# Designing a minibinder for Halobacillus adenosylcobinamide kinase

A phenylalanine on a loop, beside a helix and several strands, is the landmark of this site on adenosylcobinamide kinase from Halobacillus.

Target sequence: MEKPMLTVVIGGVRSGKSRTAEKAAADTGKHRLHYIAAGVDTDEEMRRRIHHHQKSRENSMHTWVLHEHPVRPSEASFPDGSVVLLDCLTTWATNEWMEMGGDGNVEALVTGMMDEMDRLSKRADQLIIVSNDLFSDAADHPPAIEEYLQLLGALHVKLVSMADYAYHMQFGHAQLKKGPSL

Starting 68-residue minibinder: METVDEFVARLLAQYTPENEEALSPALALAYWLAFKETIDPDDPEEARAVGRYYRRVIDEIEARRRAR

The predicted pose of the binder on its target:
């Protein structure tokens, strides 16, 4: 009844944020977990992790279903009440930005992406969103122009504001920065 | 009471090349804004202000990277 609906995990490239998000999903006790990959590199890393888990005893406890959605992740097909991990917000934002030609209306993009998150969270029992730090991974996103930064800043503030749990990865450790207990 | 400008200055003063990947300035700023309730994230004009703060943080980090 008071289970978390939205968890966000934000950190740098090698911060352990993906493992933290995967553990949060696994700790729900669900046997079948859903992973939405926004990028090719994210998808390949998850495929390696699933392969590793399948070779260990821990794989018998959880099964990951992969979904590849560079844009519009709410189109992923999963049963209502699933545990869903979206990896990653920054890559997803870049993809949506580029699909609109890289000069899209920032307000329309923010609204659309927040609507996607809302649709996902209403279908899922738990939605876990991984977000990368803008400043630690510059290779795969557009130049830091005003409109793109407005998009990312607005998305991060809105996401933190609506999250039930927010974790900041520091030195390989997840620190809870927002939770329901105050 | 700390202003947003004072917070950004304090955050950037703590930022070093050694903690660059471990410190998440964007998240720290986003939390501070949401927690202090000084920015309404649902107001488009205030959301644009967040973007200007992000630009300021990114410009400073990039300047420090060029100086290394």
């Amino acid at each position: 009844m008071e289970k978390p609906m939205l968890t966000v995990v934000i950190g740098g490239v090698r911060s352990g944020k993906s493992r933290t998000a995967e553990k949060a999903a696994a700790d729900t006790g669900k046997h079948r977990l859903h992973y939405i990959a926004a990028g090719v590199d994210t998808d390949e890393e998850m495929r390696r992790r699933i392969h590793h888990h399948q070779k260990s005893r821990e794989n018998s406890m959880h099964t990951w279903v992969l979904h590849e959605h560079p844009v519009r992740p709410s189109e992923a097909s999963f049963p209502d009440g699933s545990v869903v991990l979206l990896d990653c917000l920054t890559t997803w934002a870049t993809n949506e930005w580029m699909e609109m030609g890289g000069d899209g209306n920032v307000e329309a993009l923010v609204t659309g992406m927040m609507d996607e998150m809302d649709r996902l969270s209403k279908r899922a029992d738990q939605l876990i969103i991984v977000s990368n730090d803008l400043f630690s991974d510059a290779a795969d996103h557009p130049p830091a122009i005003e409109e793109y930064l407005q998009l990312l800043g607005a998305l991060h503030v809105k996401l933190v504001s609506m999250a039930d749990y927010a974790y900041h990865m520091q030195f390989g450790h997840a620190q809870l920065k927002k939770g329901p207990s105050l | 009471m700390e202003t947003v400008d004072e917070f950004v200055a304090r955050l950037l003063a703590q930022y070093t090349p050694e903690n660059e990947e471990a410190l998440s300035p964007a998240l720290a700023l986003a939390y501070w804004l949401a927690f202090k309730e000084t920015i309404d994230p649902d107001d488009p004009e205030e959301a644009r202000a967040v973007g200007r703060y992000y630009r300021r943080v990114i410009d400073e980090i990039e300047a420090r990277r060029r100086a290394r």

All structures, and all verdicts on whether binding rises or falls, are computed rather than measured. Mutations are always in the binder, and each mutant is made from the best design so far and compared with it.

## Mutant 1

Problem: Loop residue Pro41 rests on target Val157 and Lys158. Tyr54, in helix 3, touches target Leu134, Leu152 and Gly153 and hydrogen-bonds to His156. Does Pro41Glu/Tyr54Lys improve predicted binding?

Solution: No, predicted binding declines, and no reliable pose emerges. Both mutations put charge into largely nonpolar contacts, so either could be responsible.

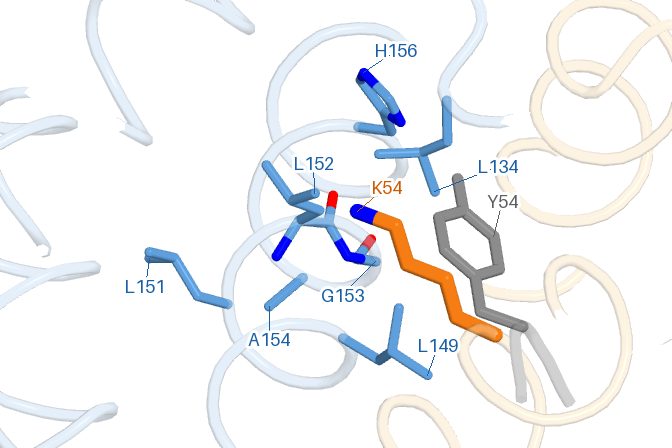
Tyr54Lys overlaid on the earlier pose near target Leu152, Gly153 and His156, with the old side chain gray, the new one orange and target residues blue. The close-ups each come from a single predicted structure, whose polar contacts are dashed; the text counts only contacts that most of the models share.

## Mutant 2

Problem: Loop residue Asn19 grazes target Phe171, while Tyr54 hydrogen-bonds to target His156. Is Asn19Phe/Tyr54Leu expected to increase affinity?

Solution: No; a decrease is expected. The binder's placement is uncertain, but leucine cannot make tyrosine's hydrogen bond, so hydrophobicity alone may be insufficient at position 54.

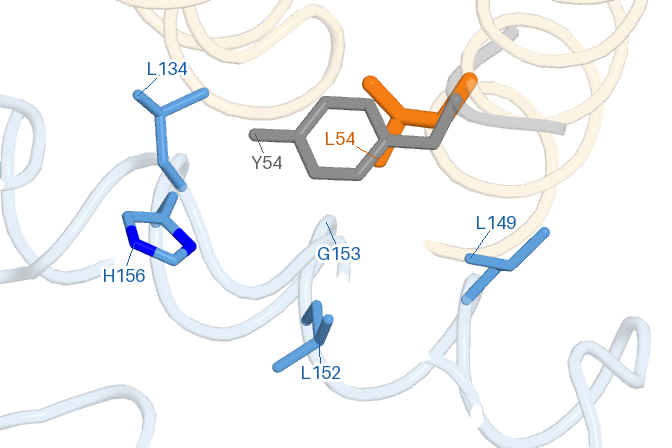
Tyr54Leu beside target Leu134, Leu152 and His156.

## Mutant 3

Problem: Pro25, in helix 2, lies against target Phe135; loop residue Asp40 has no lasting target contact. Is Pro25Lys/Asp40Glu predicted to be a tighter or a looser binder?

Solution: Looser, by prediction, with no dependable pose. A long, charged lysine may be a poor substitute for compact proline beside the aromatic ring.

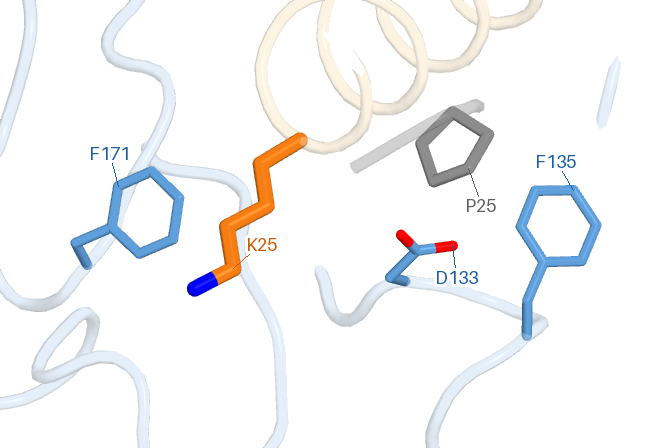
Pro25Lys overlaid on the earlier pose near target Asp133, Phe135 and Phe171.

## Mutant 4

Problem: Loop residue Leu23 brushes target Asp133 and His168, and Val57 in helix 3 meets target Phe135. Is modelled binding impaired by Leu23Pro/Val57Glu?

Solution: Yes, modelled binding is impaired, and the new contacts are unresolved. Glutamate probably suits the nonpolar ring poorly, and proline may constrain the loop.

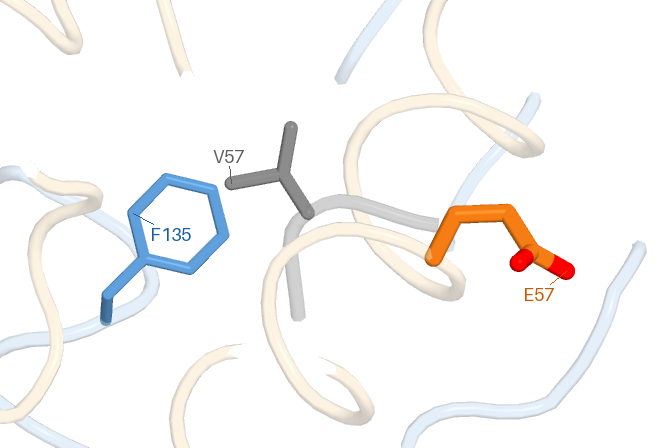
Val57Glu overlaid on the earlier pose beside target Phe135.

## Mutant 5

Problem: In helix 2, Ala26 only just reaches target Asp133, Phe135 and His156, while Phe35 has no consistent target partner. Does Ala26Met/Phe35Tyr improve predicted binding?

Solution: Yes, predicted binding improves, and both mutations are carried forward. Met26 nestles against target Asp133, Leu134, Phe135 and Leu152, and its backbone hydrogen-bonds to Asp133. Its flexible, nonpolar chain plausibly fills space that alanine leaves empty. Tyr35 gains no steady contact, though its contribution is not tested separately.

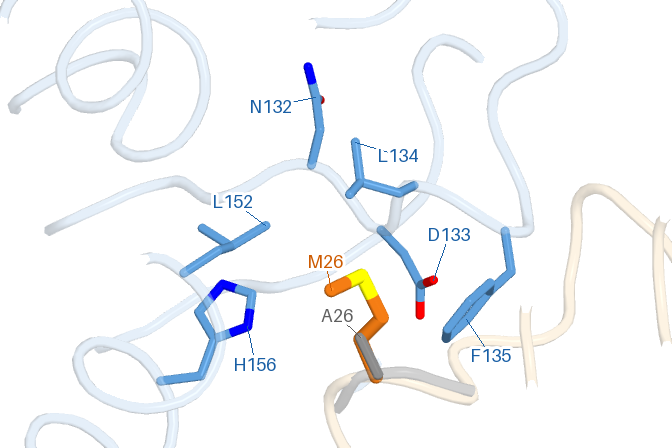
Ala26Met among target Asp133, Leu134, Phe135 and Leu152.

## Mutant 6

Problem: Loop residue Glu21 forms a salt bridge with target Arg14. Arg55, in helix 3, hydrogen-bonds to the backbone of target Ala144 and leans on Leu149. Is Glu21Asp/Arg55Leu expected to increase affinity?

Solution: No; a large decrease is expected, without a trustworthy pose. Aspartate may be too short for the salt bridge, and leucine's side chain cannot donate arginine's hydrogen bond.

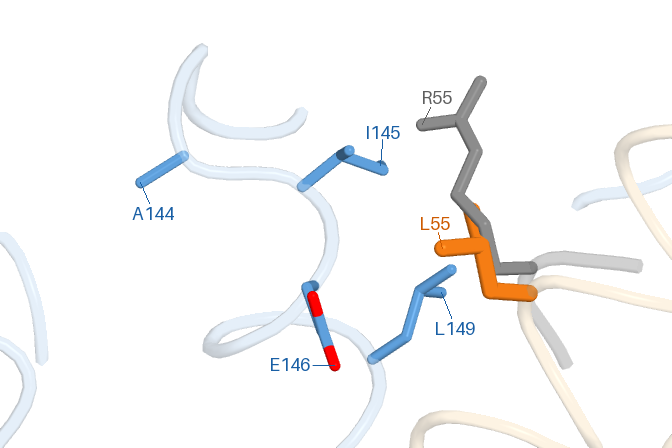
Arg55Leu near target Ala144, Glu146 and Leu149.

## Mutant 7

Problem: Met26 sits against the target's Asp133–Phe135 loop, while Tyr35 and Lys36, also in helix 2, lack stable target contacts. Is Met26Ala/Tyr35Arg/Lys36Gly predicted to bind more tightly or more loosely?

Solution: More loosely, in the prediction. The binder shifts, and the Ala26 backbone hydrogen-bonds to target His168; Arg35 and Gly36 remain unengaged. Ser24 loses its backbone bond to target His168, Leu27 leaves target Ile10, and Ala30 leaves target His156. Losing methionine's packing is a likely cause, although glycine may also weaken the helix.

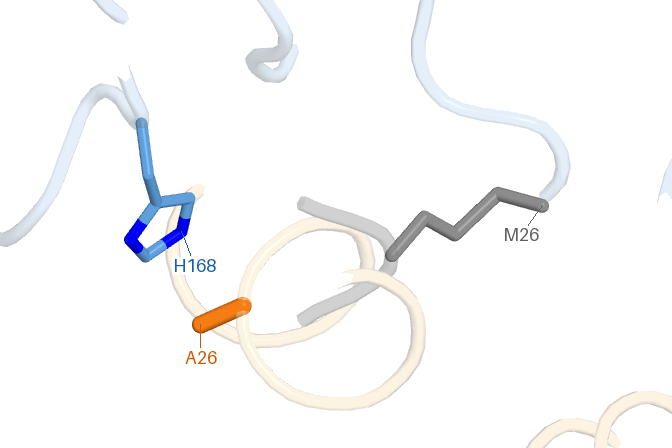
Met26Ala near target His168, with the old binder overlaid on the new pose.

## Mutant 8

Problem: Glu21 pairs with target Arg14, Pro41 meets target Val157 and Lys158, and Tyr54 covers target Gly153 while hydrogen-bonding to His156. Is computed binding impaired by Glu21Ala/Pro41Ala/Tyr54Phe?

Solution: Yes, computed binding is severely impaired, and the pose is undetermined. The mutant removes a charge, a rigid ring and a hydroxyl together, any of which might matter.

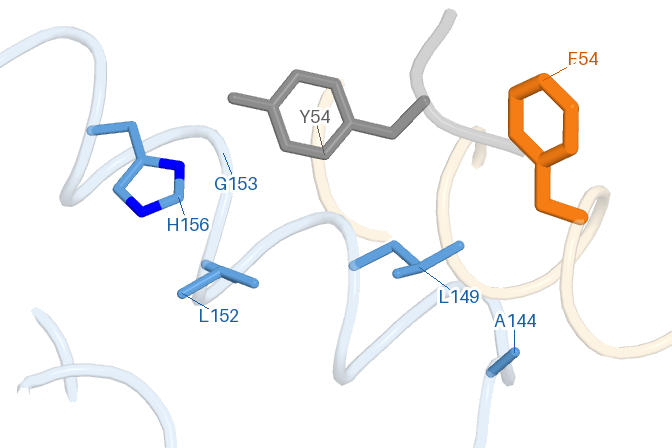
Tyr54Phe overlaid on the earlier pose near target Gly153 and His156.

## Mutant 9

Problem: Leu27, in helix 2, contacts target Ile10 and His168. Pro41 rests on target Val157 and Lys158, and Gly51 in helix 3 skims target Leu149 and Gln150. Does Leu27Tyr/Pro41Glu/Gly51Pro improve predicted binding?

Solution: No, predicted binding declines sharply, leaving no convincing pose. Proline may distort helix 3, tyrosine may crowd the target's strands, and glutamate may fit poorly against its valine.

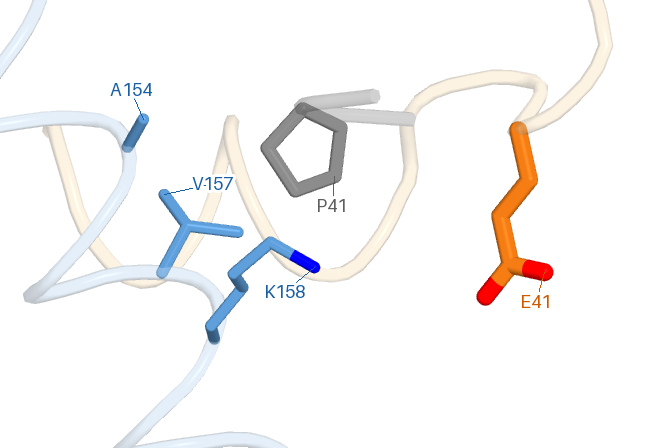
Pro41Glu overlaid on the earlier pose near target Ala154, Val157 and Lys158.

## Mutant 10

Problem: Tyr31, in helix 2, touches target Val160; Ile58, in helix 3, touches target Phe135 and Leu149. Is Tyr31Phe/Ile58Val expected to increase affinity?

Solution: No; a large decrease is expected, and the binder cannot be placed reliably. Valine may underfill isoleucine's space, but the earlier contacts do not explain so large an effect.

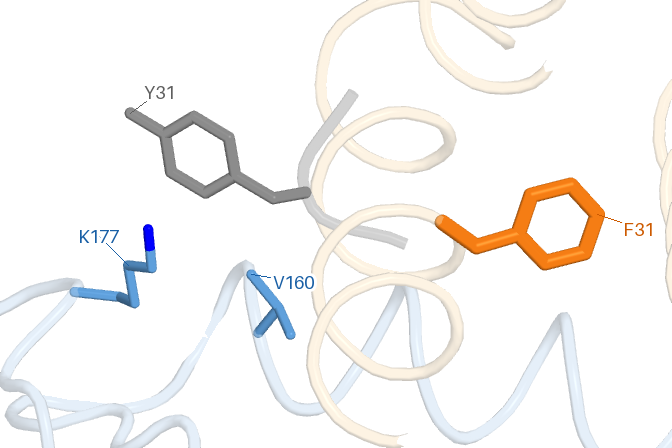
Tyr31Phe overlaid on the earlier pose near target Val160 and Lys177.

## Mutant 11

Problem: Ala34, in helix 2, scarcely reaches target Val157 and Ser161, while Val57 lies on target Phe135. Is Ala34Val/Val57Ile predicted to be a tighter or a looser binder?

Solution: Tighter, by prediction, making it the best design so far. Val34 presses on target Val157, Val160 and Ser161, whereas Ile57 only grazes target Phe135. Pro41 gains contact with target Ser161 and Arg48 a salt bridge with target Glu107, though Ser24 loses its backbone bond to target His168. Fuller packing at position 34 is a plausible reason, but neither mutation is tested alone.

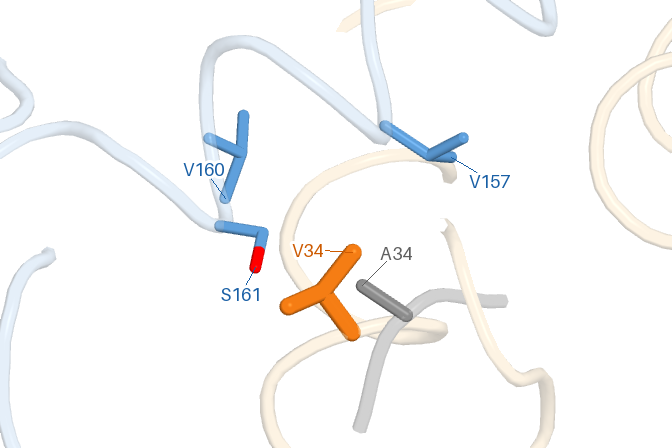
Ala34Val beside target Val157, Val160 and Ser161.

## Mutant 12

Problem: Pro41 now touches target Val157, Lys158 and Ser161, its backbone hydrogen-bonding to Lys158. Gly51 skims target Leu149 and Gln150. Is modelled binding impaired by Pro41Thr/Gly51Leu?

Solution: Yes, modelled binding is greatly impaired, with no clear pose. Threonine may relax a loop that proline holds in shape, and leucine may not fit where the helices approach.

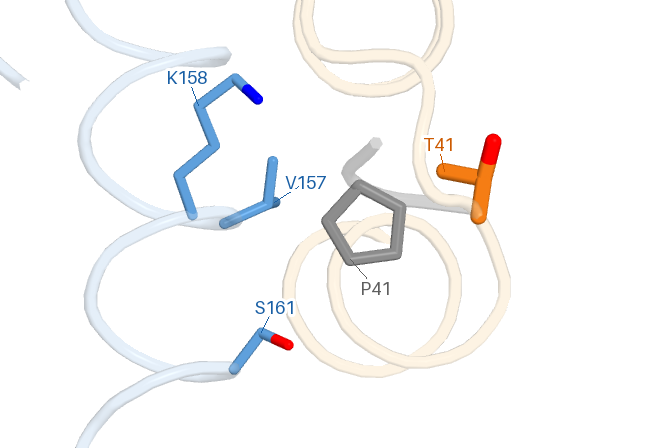
Pro41Thr overlaid on the earlier pose near target Val157, Lys158 and Ser161.

## Mutant 13

Problem: Loop residue Asp42 brushes target Lys158. Tyr54 lies against target Leu152, Gly153 and His156, hydrogen-bonding to the histidine. Does Asp42Gln/Tyr54Val improve predicted binding?

Solution: No, predicted binding declines steeply. Gln42 still brushes target Lys158, but Val54 contacts target Phe135 in place of tyrosine's partners, and Met26 loses its packing against target Asp133. Valine probably lacks both the reach and the polar tip this spot favors.

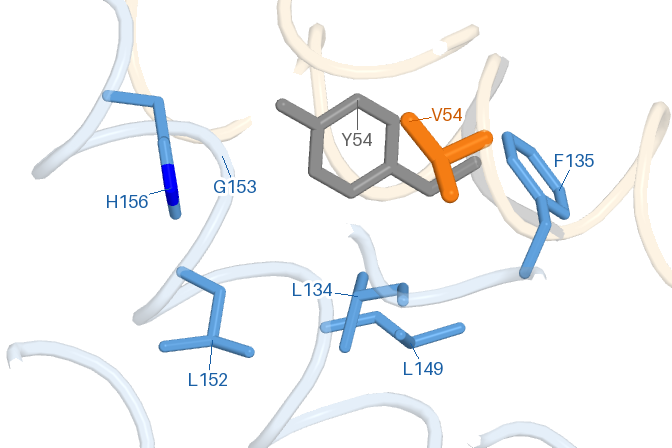
Tyr54Val among target Phe135, Leu152, Gly153 and His156.

## Mutant 14

Problem: Ala28, in helix 2, lightly touches target His168; Val50, in helix 3, sits on target Gly153. Is Ala28Arg/Val50Leu expected to increase affinity?

Solution: No; a large decrease is expected. Arg28 finds no steady partner, and Leu50 still meets target Gly153, but the binder moves. Met26 loses packing against target Asp133, and Pro41 loses its bond to target Lys158 and contact with Ser161. The longer leucine may push the binder out of position.

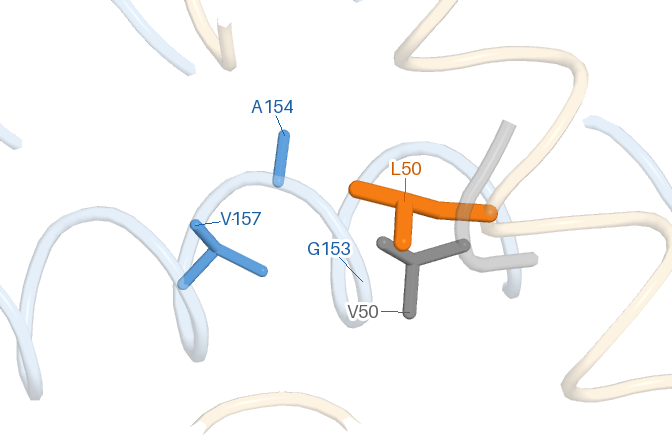
Val50Leu beside target Gly153, Ala154 and Val157.

## Mutant 15

Problem: Asn19 now rests on target Phe171, and Ile58 on target Leu134, Phe135 and Leu149. Is Asn19Leu/Ile58Asp predicted to bind more tightly or more loosely?

Solution: Far more loosely, in the prediction. Leu19 keeps the contact with target Phe171, but Asp58 retains only target Phe135. Placing a short, charged side chain in a hydrophobic patch is the likelier cost.

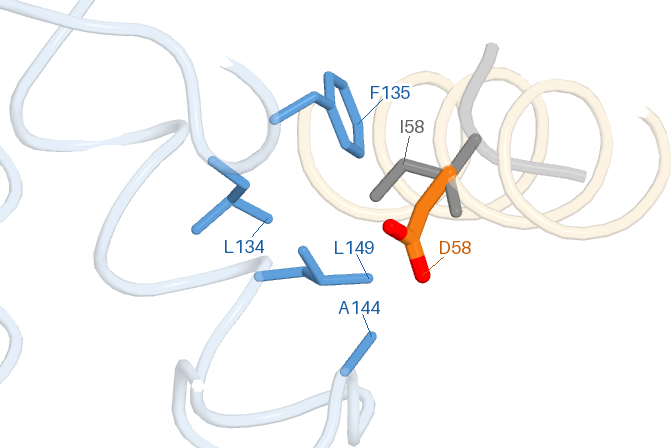
Ile58Asp among target Leu134, Phe135 and Leu149.

## Mutant 16

Problem: Loop residue Ala22 contacts target Phe171, Pro25 now grazes target Asp133, and Glu62 in helix 3 has no regular target partner. Is computed binding impaired by Ala22Gly/Pro25Gly/Glu62Lys?

Solution: Not at all; computed binding is enhanced, and all three mutations are kept. The Gly22 backbone hydrogen-bonds to that of target Phe171, and the Gly25 backbone to target Asp133. Lys62 bonds to the backbone of target Ala138 and His141. Met26 gains packing against target Leu152 and His156, and Leu27 against target Ala166, while Val34 loses it against target Val160, and Tyr54 against target His156. Glycine may allow a closer backbone approach, and lysine supplies a donor that glutamate lacks, but the credit cannot be divided.

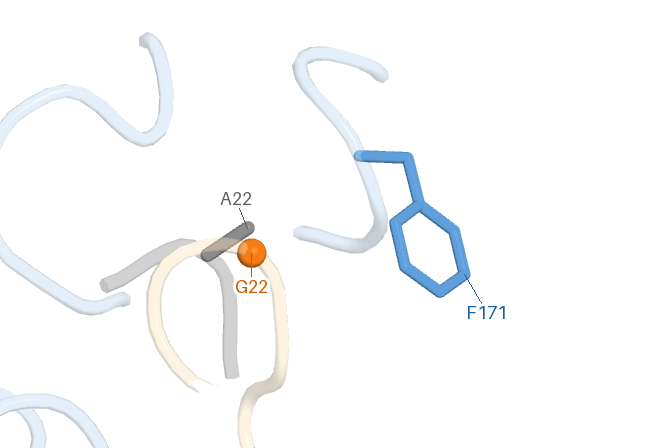
Ala22Gly beside target Phe171.

## Mutant 17

Problem: Gly22 bonds to the backbone of target Phe171, and Ala28 grazes target Lys177. Arg55 bonds to the backbone of target Ala144 and touches Leu149. Does Gly22Ala/Ala28Pro/Arg55Gln improve predicted binding?

Solution: No, predicted binding declines greatly. Ala22 merely brushes target His168 and Gln170, Pro28 meets target His156, and Gln55 keeps only target Leu149. Tyr31 parts from target Val160 and Lys177. The lost hydrogen bonds and a proline within helix 2 may all contribute.

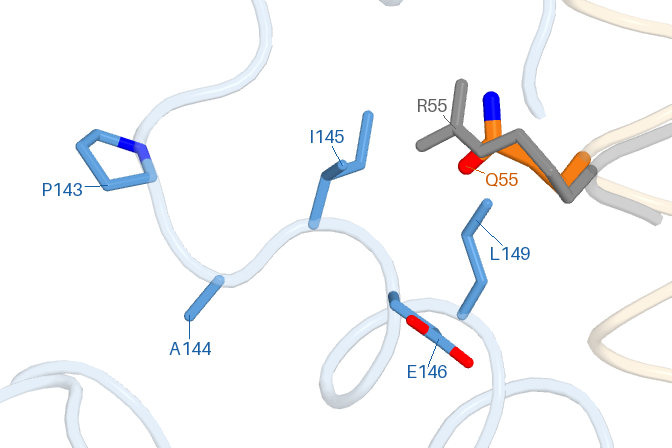
Arg55Gln near target Ala144, Glu146 and Leu149.

## Mutant 18

Problem: Glu21 now lightly touches target Val13, Arg14 and Ser136, while Val50 rests on target Gly153 and Val157. Is Glu21Lys/Val50Leu expected to increase affinity?

Solution: No; a large decrease is expected. Lys21 grazes only target Ser136 and Leu50 keeps valine's partners, so the contacts explain little. Repulsion from target Arg14 or crowding by leucine is possible.

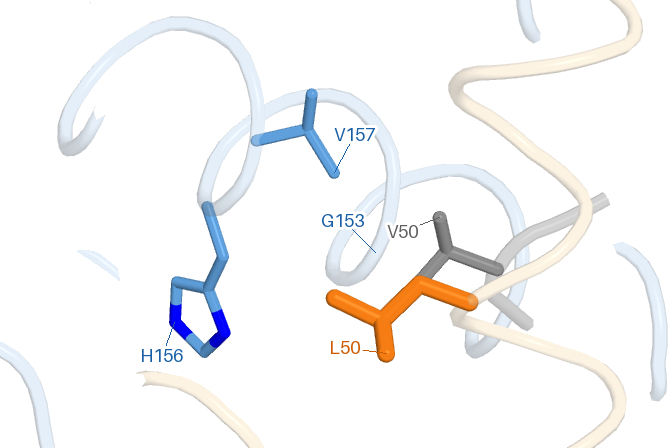
Val50Leu beside target Gly153, His156 and Val157.

## The resulting design

Mutant 16 is the overall best, carrying Ala22Gly/Pro25Gly/Ala26Met/Ala34Val/Phe35Tyr/Val57Ile/Glu62Lys. It is predicted to bind far better than the starting design, with a confidently modelled interface.

Final sequence: METVDEFVARLLAQYTPENEEGLSGMLALAYWLVYKETIDPDDPEEARAVGRYYRRIIDEIKARRRAR

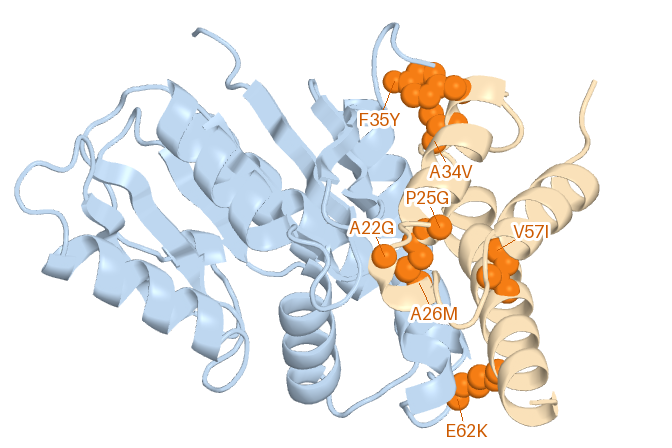
The whole final complex, with the target pale blue, the binder pale orange and side chains that differ from the start as orange spheres.

## What this target wants from a binder

Because every mutant combines mutations, preferences at single positions are inferences. The predictions favor nonpolar packing around target Phe135, supplied by a long, flexible Met26 and by Ile57, Ile58 and Ile61. Along the target helix, they favor compact Val34 and Val50, rigid Pro41, and Tyr54 with its hydrogen bond to target His156. Binder Leu27 and Tyr31 extend the packing onto the target's strands.

Around this core, the predictions favor glycines at binder positions 22 and 25 for backbone hydrogen bonds, and long donors, Arg55 and Lys62, that reach the target's loop backbone. Binder Ser24 bonds to the backbone of target Ile10 and Met169, while Arg48 and Arg65 pair with target Glu107 and Asp140.

The predictions argue against acidic residues at binder positions 57 and 58, extra bulk at 50 and 51, new prolines within helices, and replacing Pro41, Tyr54 or Arg55.